The target was a cupin domain-containing protein from Pseudomonadota.

Target sequence: MKTAAAIAGCLFVASVQAQDMGMVRKLQENKFDAVPGMPGCIGAAVQSGDPAKGPSVILFKGKAGCVVPWHWHTPTEQVMLVSGSAKFEMKGRKGSSTVGPGGYAMMPSKHVHQFRCVSACSGFVSADAAFDIHYVDAAGKEIPPDAALAKKK

Starting nanobody (VHH), numbered sequentially along the chain: QVQLVESGGGLVQAGGSLRLSCAASGRTISGYLVAWFRQAPGKEREFVAAVSGSGSTYYADSVKGRFTISRDNAKNTVFLQMNSLKPEDTAVYYCAASTAGGFPYSPDIYPYWGQGTQVTVSS

Structure prediction before any mutation:
Amino acid sequence: MKTAAAIAGCLFVASVQAQDMGMVRKLQENKFDAVPGMPGCIGAAVQSGDPAKGPSVILFKGKAGCVVPWHWHTPTEQVMLVSGSAKFEMKGRKGSSTVGPGGYAMMPSKHVHQFRCVSACSGFVSADAAFDIHYVDAAGKEIPPDAALAKKK
Amino acid sequence: QVQLVESGGGLVQAGGSLRLSCAASGRTISGYLVAWFRQAPGKEREFVAAVSGSGSTYYADSVKGRFTISRDNAKNTVFLQMNSLKPEDTAVYYCAASTAGGFPYSPDIYPYWGQGTQVTVSS
């Protein structure tokens, strides 16, 4: 009735409720932070959602040569490259794929992959659940981030 | 197969100090992200502090400057030094650990949790 339902309706019918006017953000308005468990050469700026709690979109930037070693995420991840060039390697697919601006990659939930900025690169990442990162060794066994990231070649 | 056991909780007067310990067994946690969360009666569990395998530390705003998290890998233990305690710090304190990376304040990234230790701060 009125209380929650109707008021939810009023807040509700004055359009699909508390009007979501959307959001526009210029690149220069972003503040890039380190992401725990990621290489220090990657910075991230959240665009929407809360990556600690659920689905999100993040703008990332990576320095030239930055590698996120073999890993997987619980969420399905979509990457949309905006600048530079990036290399993706997917477990179970032969070879690697290098993409430039406009390039797109989709990693299903828990699918093991490796990412590299060939040149300094940036793009958007859409995740359909809370962000995590699980690094693996050559045998596919999970290892802590500091073990994965301390390793040189 | 990591087990976490918290200790060091108790009753303390406001302004006092306590040191919590999180002892791990089953596996070494030297590379793990380890965090403290707390839950007061009737409230949701909230993040307190975390330390990464590399030694980076993270704190909730409500405890910055008063609490210090540290790790001793030789003892397979993480500590929470709590100074300048306030009645609002009263809660059950839980230790959590993960091999994953992510946002330290997200409880979802931690598969391993201790049973908790009660901290009570009286006025």
């Amino acid at each position: 009735m009125k209380t929650a339902a109707a008021i939810a309706g009023c807040l509700f019918v004055a359009s699909v409720q508390a009007q979501d006017m959307g959001m526009v953000r210029k690149l220069q308005e972003n503040k890039f932070d380190a992401v725990p468990g990621m290489p220090g050469c990657i910075g991230a700026a959240v665009q929407s959602g809360d990556p600690a709690k659920g689905p999100s979109v993040i703008l990332f930037k990576g320095k030239a040569g930055c590698v996120v070693p073999w890993h997987w995420h619980t969420p399905t991840e979509q990457v949309m490259l905006v600048s530079g060039s990036a290399k993706f390697e997917m477990k179970g697919r032969k070879g690697s794929s290098t993409v430039g601006p406009g390039g797109y990659a989709m990693m299903p939930s828990k699918h093991v992959h490796q990412f590299r900025c060939v040149s300094a690169c940036s793009g958007f990442v859409s995740a359909d659940a809370a962000f995590d990162i699980h690094y693996v060794d050559a045998a596919g066994k999970e290892i802590p981030p500091d073990a994965a990231l301390a390793k040189k070649k | 197969q990591v087990q976490l056991v918290e200790s060091g909780g108790g009753l303390v007067q406001a302004g006092g100090s306590l040191r919590l310990s999180c002892a791990a067994s089953g596996r070494t946690i030297s590379g793990y992200l380890v965090a403290w969360f707390r839950q007061a009666p009737g409230k949701e569990r909230e993040f307190v502090a975390a330390v990464s395998g590399s030694g980076s530390t993270y704190y909730a705003d409500s405890v910055k400057g008063r609490f210090t998290i540290s790790r001793d890998n030789a003892k397979n233990t993480v500590f929470l030094q709590m100074n300048s305690l306030k009645p609002e710090d009263t809660a059950v304190y839980y230790c959590a650990a993960s091999t994953a990376g992510g946002f330290p304040y997200s409880p979802d990234i931690y598969p391993y949790w201790g049973q908790g230790t009660q901290v009570t701060v009286s006025s």

All structures and changes in binding described here are computational predictions, and none was measured in an experiment.

## Step 1: I109→R

The mutation I109→R, in the binder's CDR3, underperformed the starting design in silico by a wide margin. The original isoleucine only grazed target F131 and D132, and with arginine in its place the binder could not be positioned reliably on the target. A positive charge near an aspartate might seem attractive, but arginine is also long, flexible and costly to shield from water. A compact hydrophobic residue may have suited this spot better, although such light contacts did not explain the size of the loss. The starting sequence remained the working design.

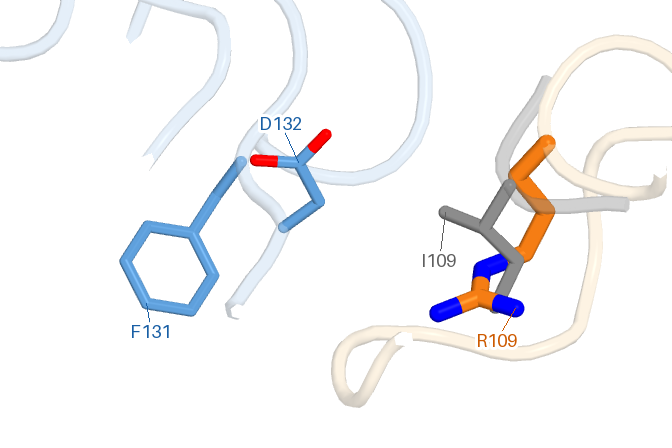
Close-up of I109→R near target F131 and D132, with the old side chain in gray, the new one in orange and the target's residues in blue. Each close-up shows one of several predicted models, with close polar atoms joined by dashes; some don't hold up in repeat predictions, and the text doesn't count them.

## Step 2: G101→A

With G101→A in CDR3, the binder fell far short of the working design in silico. The backbone of G101 had formed a hydrogen bond with the backbone of target I133, whereas the alanine variant had no dependable binding arrangement. Backbone pairing brings two chains close together, and glycine can adopt angles that are strained for other residues. Even a methyl group may therefore have crowded the target or distorted the loop. Glycine was retained.

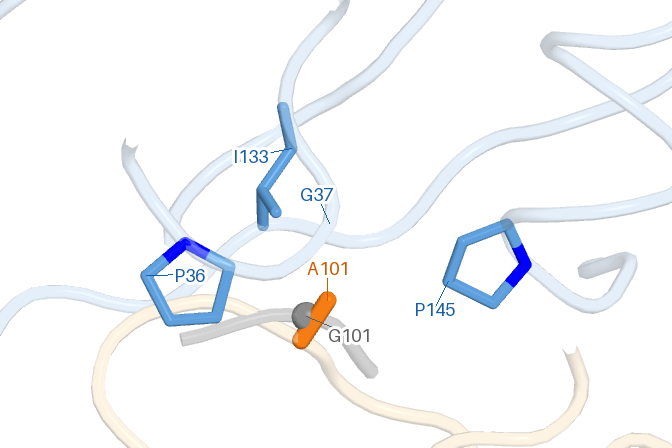
Close-up of G101→A with target P36, G37, I133 and P145.

## Step 3: G102→D

The neighboring CDR3 mutation G102→D underperformed severely in silico. G102 had made a backbone-to-backbone hydrogen bond with target P36, so that the consecutive glycines linked two loops far apart in the target's sequence. The aspartate variant yielded no trustworthy complex. Its negative charge could have been unwelcome near target D132, but the simpler inference was that adding a side chain disturbed the close backbone approach. The mutation was discarded.

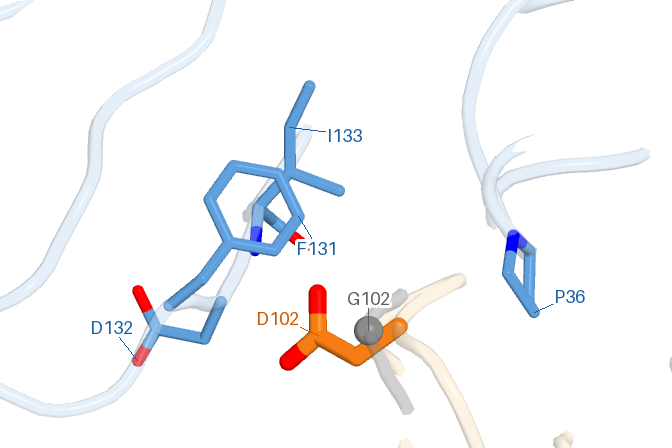
Close-up of G102→D, with the variant laid onto the earlier design's pose beside target P36, F131, D132 and I133.

## Step 4: A100→L

A100→L, also in CDR3, produced a variant that greatly underperformed the working design in silico. The alanine's methyl group had rested against target H134, next to the I133 backbone held by binder G101. With leucine, the placement of the binder became uncertain. A larger hydrophobic residue can add useful contact where there is a cavity to fill, but here it probably lacked room and displaced the adjoining backbone. A100 stayed.

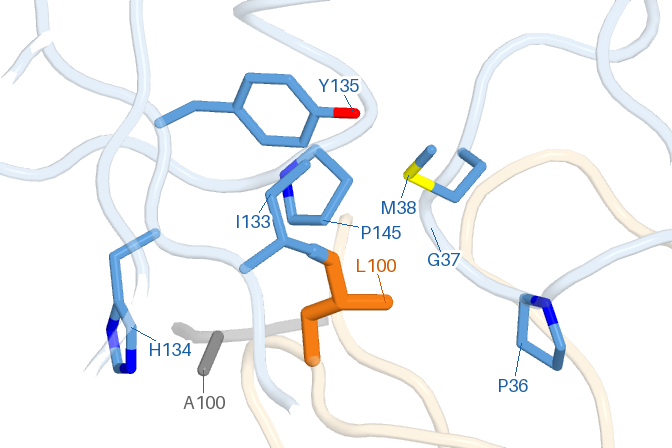
Close-up of A100→L among target P36, I133, H134, Y135 and P145.

## Step 5: A100→V and D108→M

Together, the CDR3 mutations A100→V and D108→M plainly underperformed in silico. Valine preserved the contact with target H134 and also reached D132. Methionine lay against target K53 and A130, which the original aspartate had only brushed.

Both positions thus gained contact while predicted binding worsened. The branched valine may have been a tight fit, or it may have shielded the D132 carboxylate from water without offering a polar partner. The loss could not be assigned to either mutation alone, and neither was kept.

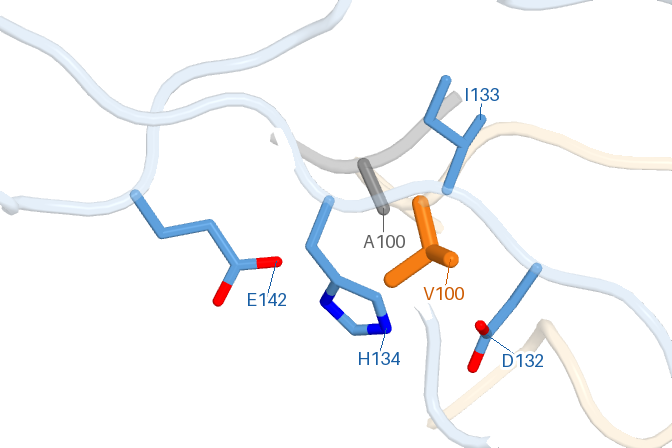
Close-up of A100→V with target D132, I133, H134 and E142.

## Step 6: G102→Y

Introducing G102→Y left the binder far behind the working design in silico. Where glycine had paired with the backbone of target P36, tyrosine gave no credible docked structure. Tyrosine is often productive in antibody interfaces because it offers both a broad ring and a hydroxyl group, but it needs space. Since a small acid and a neutral aromatic had fared similarly here, the loss of glycine seemed more important than charge. The working design was unchanged.

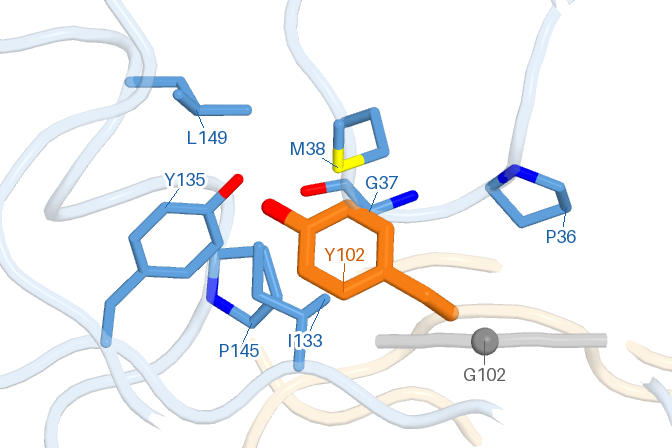
Close-up of G102→Y, with the variant laid onto the earlier design's pose near target P36, G37, M38, I133 and Y135.

## Step 7: A100→H

The A100→H variant underperformed heavily in silico. Alanine's contact with target H134 gave way to a complex too uncertain to interpret. Histidine can in principle stack with another histidine or hydrogen-bond to a nearby acid, but no such benefit emerged. Size offered the most consistent reading of this position: leucine and histidine each undermined the predicted complex, whereas the smaller valine preserved it, albeit in a poorer double mutant. Alanine was again retained.

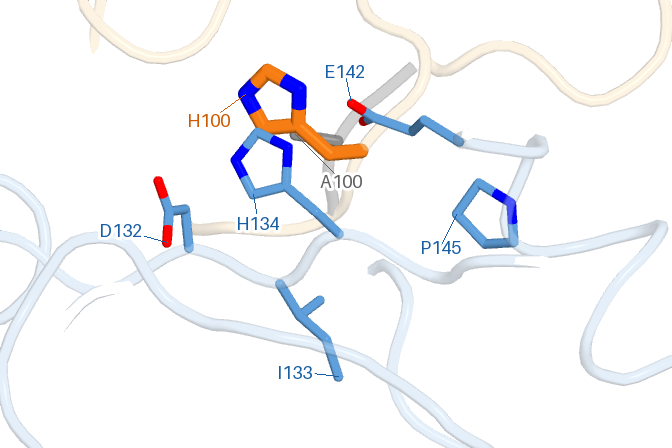
Close-up of A100→H beside target D132, I133, H134, E142 and P145.

## Step 8: D108→K

The charge reversal D108→K outperformed the working design in silico. The aspartate had made only glancing contact with target K53 and A130, whereas the lysine formed a hydrogen bond to the backbone of K53. Binder I109 also settled against target D132.

Placing one lysine near another might appear unfavorable, but a backbone carbonyl can accept a hydrogen bond regardless of the side chain attached to it. Lysine's reach and terminal amino group probably supplied a donor that neither aspartate nor the earlier methionine side chain could offer. The variant with K108 became the working design.

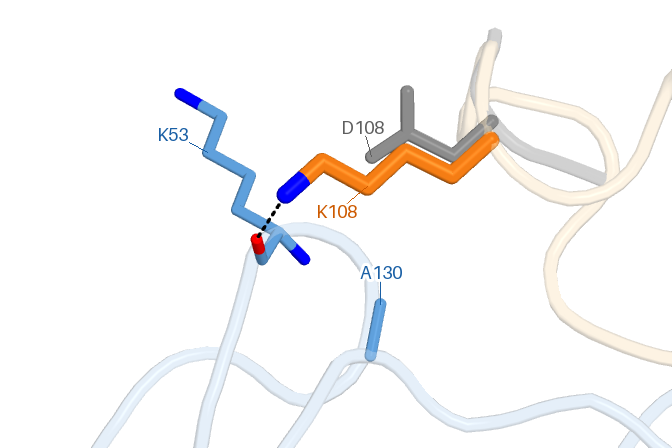
Close-up of D108→K with target K53 and A130.

## Step 9: T99→I and I109→L

Combining T99→I and I109→L in CDR3 gave a binder that outperformed the working design in silico. T99 had hydrogen-bonded to target E142 and touched both E142 and P144. Isoleucine gave up that hydrogen bond but lay along E142, I143 and P144. At position 109, leucine maintained the contact with target D132.

The broader nonpolar contact at position 99 was a plausible source of the gain, because an exposed hydrogen bond competes with water and may be worth less than a well-fitted hydrophobic surface. This step alone could not separate the two mutations, however. Both were carried forward.

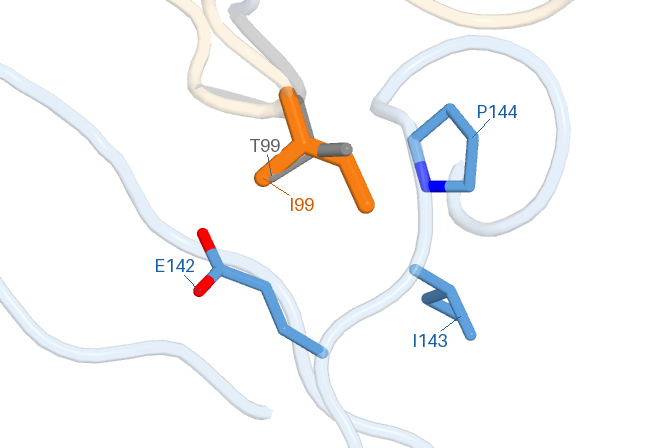
Close-up of T99→I alongside target E142, I143 and P144.

## Step 10: F103→Y

F103→Y in CDR3 performed about as well as the working design in silico. The phenylalanine ring sat against target P36, P51, A52 and F131, and tyrosine contacted the same residues. This nonpolar patch of prolines, alanine and phenylalanine appeared to suit either aromatic ring, with the added hydroxyl bringing no evident benefit or penalty. The working design kept F103.

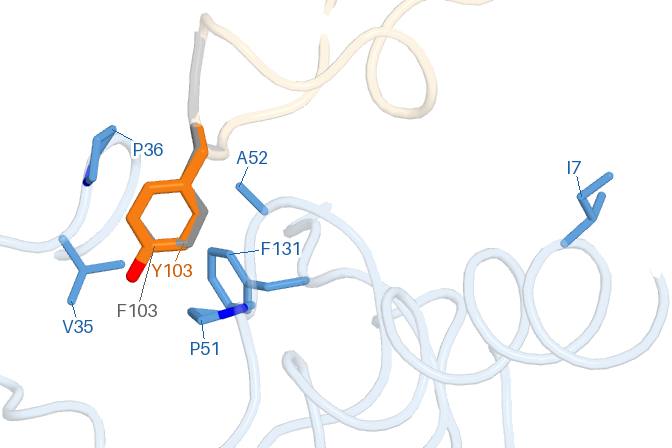
Close-up of F103→Y with target V35, P36, P51, A52 and F131.

## Step 11: G102→R

In silico, G102→R underperformed the working design by a large margin. Glycine's backbone hydrogen bond to target P36 was no longer part of any reliable prediction, as the variant could not be docked with confidence. Arginine might have paired with target D132, yet it fared as poorly as the oppositely charged aspartate had. This strengthened the inference that the position needed glycine's small size or conformational freedom. The mutation was dropped.

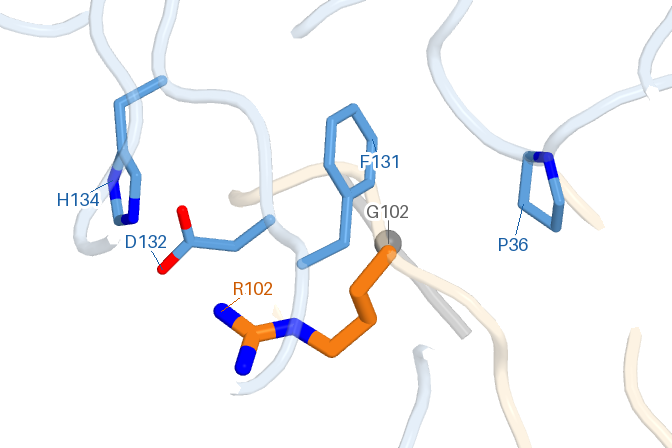
Close-up of G102→R near target P36, F131, D132 and H134.

## Step 12: G31→S and G102→H

The pairing of G31→S in CDR1 with G102→H in CDR3 substantially underperformed in silico. Serine made firmer contact with target P144, which G31 had merely skimmed. Histidine leaned against target D132, but the backbone hydrogen bond from position 102 to P36 was lost. Other binder contacts shifted too: F103 gained target V35, K108 came to rest against K53, and L109 exchanged D132 for A130.

These changes suggested that CDR3 had resettled in a less favorable arrangement. H102 was the likelier cause, given the other substitutions there, although the effect of S31 was not isolated. Neither mutation was adopted.

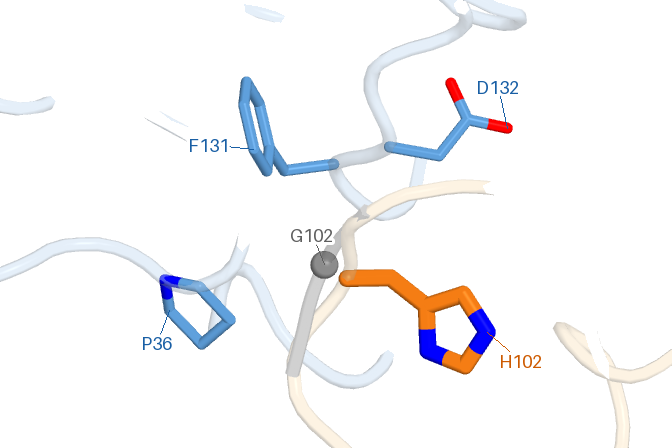
Close-up of G102→H with target P36, F131 and D132.

## Step 13: Y58→K and G101→I

A variant carrying Y58→K in CDR2 and G101→I in CDR3 markedly underperformed in silico. Y58 had no persistent target contact in the working design, whereas G101 paired with the backbone of target I133. No convincing complex was obtained after the two mutations. Because alanine alone had been poorly tolerated at position 101, the bulkier, branched isoleucine could plausibly account for the result. The effect of K58 remained unknown, and both mutations were set aside.

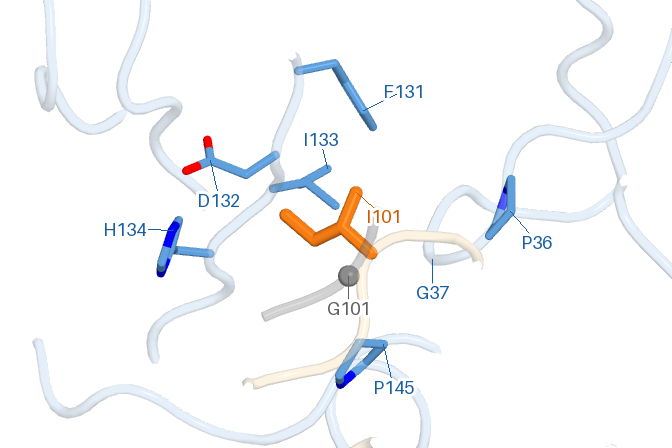
Close-up of G101→I, with the variant laid onto the earlier design's pose near target P36, G37, F131, I133 and H134.

## Step 14: S98→T

The conservative CDR3 mutation S98→T outperformed the working design in silico. Neither serine nor threonine made lasting contact with the target, so the contacts did not explain the gain. Threonine retains the hydroxyl while adding a methyl group that restricts backbone motion, and it may have steadied the loop just ahead of binder residues 99 to 102. T98 was incorporated into the working design.

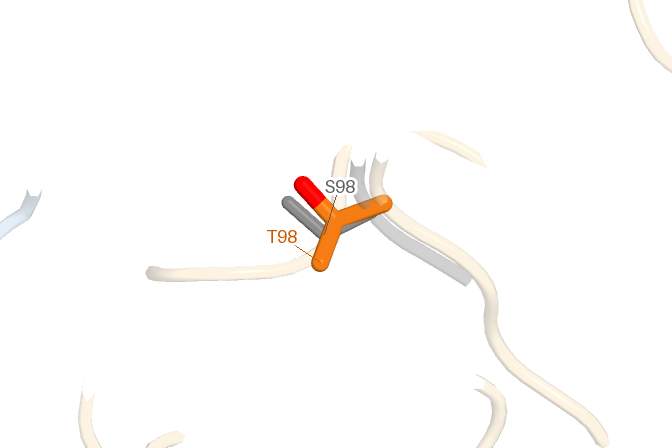
Close-up of S98→T, with no target residue close enough to be drawn.

## Step 15: L109→I

The reversion L109→I was roughly level with the working design in silico. Both side chains rested against target D132, suggesting that either of these equally sized aliphatic residues fitted. Their near equivalence also pointed to T99→I as the main contributor in step 9, although the comparison was made with T98 present. L109 was retained.

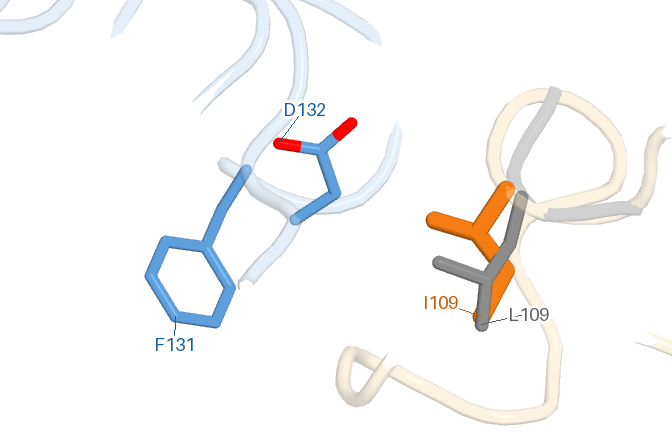
Close-up of L109→I beside target F131 and D132.

## The best design and the target's preferences

The best design came from step 14 and carried S98→T, T99→I, D108→K and I109→L, all in CDR3. It far outperformed the starting nanobody in silico, and its interface was predicted with confidence.

Final sequence: QVQLVESGGGLVQAGGSLRLSCAASGRTISGYLVAWFRQAPGKEREFVAAVSGSGSTYYADSVKGRFTISRDNAKNTVFLQMNSLKPEDTAVYYCAATIAGGFPYSPKLYPYWGQGTQVTVSS

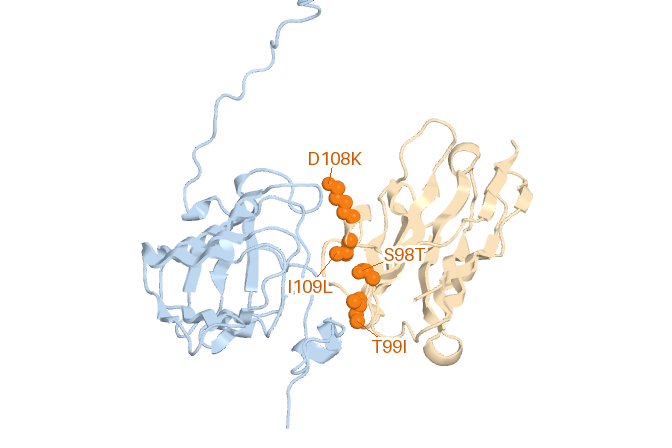
The whole final complex, with the target in pale blue, the binder in pale orange and the side chains that differ from the start as orange spheres.

The modelled interface lay mainly between CDR3 and the target's loops. Beyond the contacts already described, binder P104 touched target P36, Y105 and S106 lay against A52, and S106 hydrogen-bonded to the A52 backbone. In CDR2, the backbone of S54 formed a hydrogen bond to target D146, while R27 in CDR1 sat near the like-charged target K141. None of these binder positions was varied, so their importance remained untested.

Above all, the predictions favored preserving the binder's A100–G101–G102 segment, with a small side chain against target H134 and glycines pairing with the backbones of I133 and P36. Around it, they favored an aromatic ring at position 103 for the patch formed by target P36, P51, A52 and F131, and a hydrophobic isoleucine at 99 along target E142 to P144. They also favored lysine at 108 as a donor to the target's K53 backbone, leucine or isoleucine at 109 beside target D132, and threonine at 98, probably for indirect support. The changes to avoid, by these predictions, were added bulk at 100, side chains at 101 or 102, and arginine at 109, even where they seemed to offer extra contact or a complementary charge.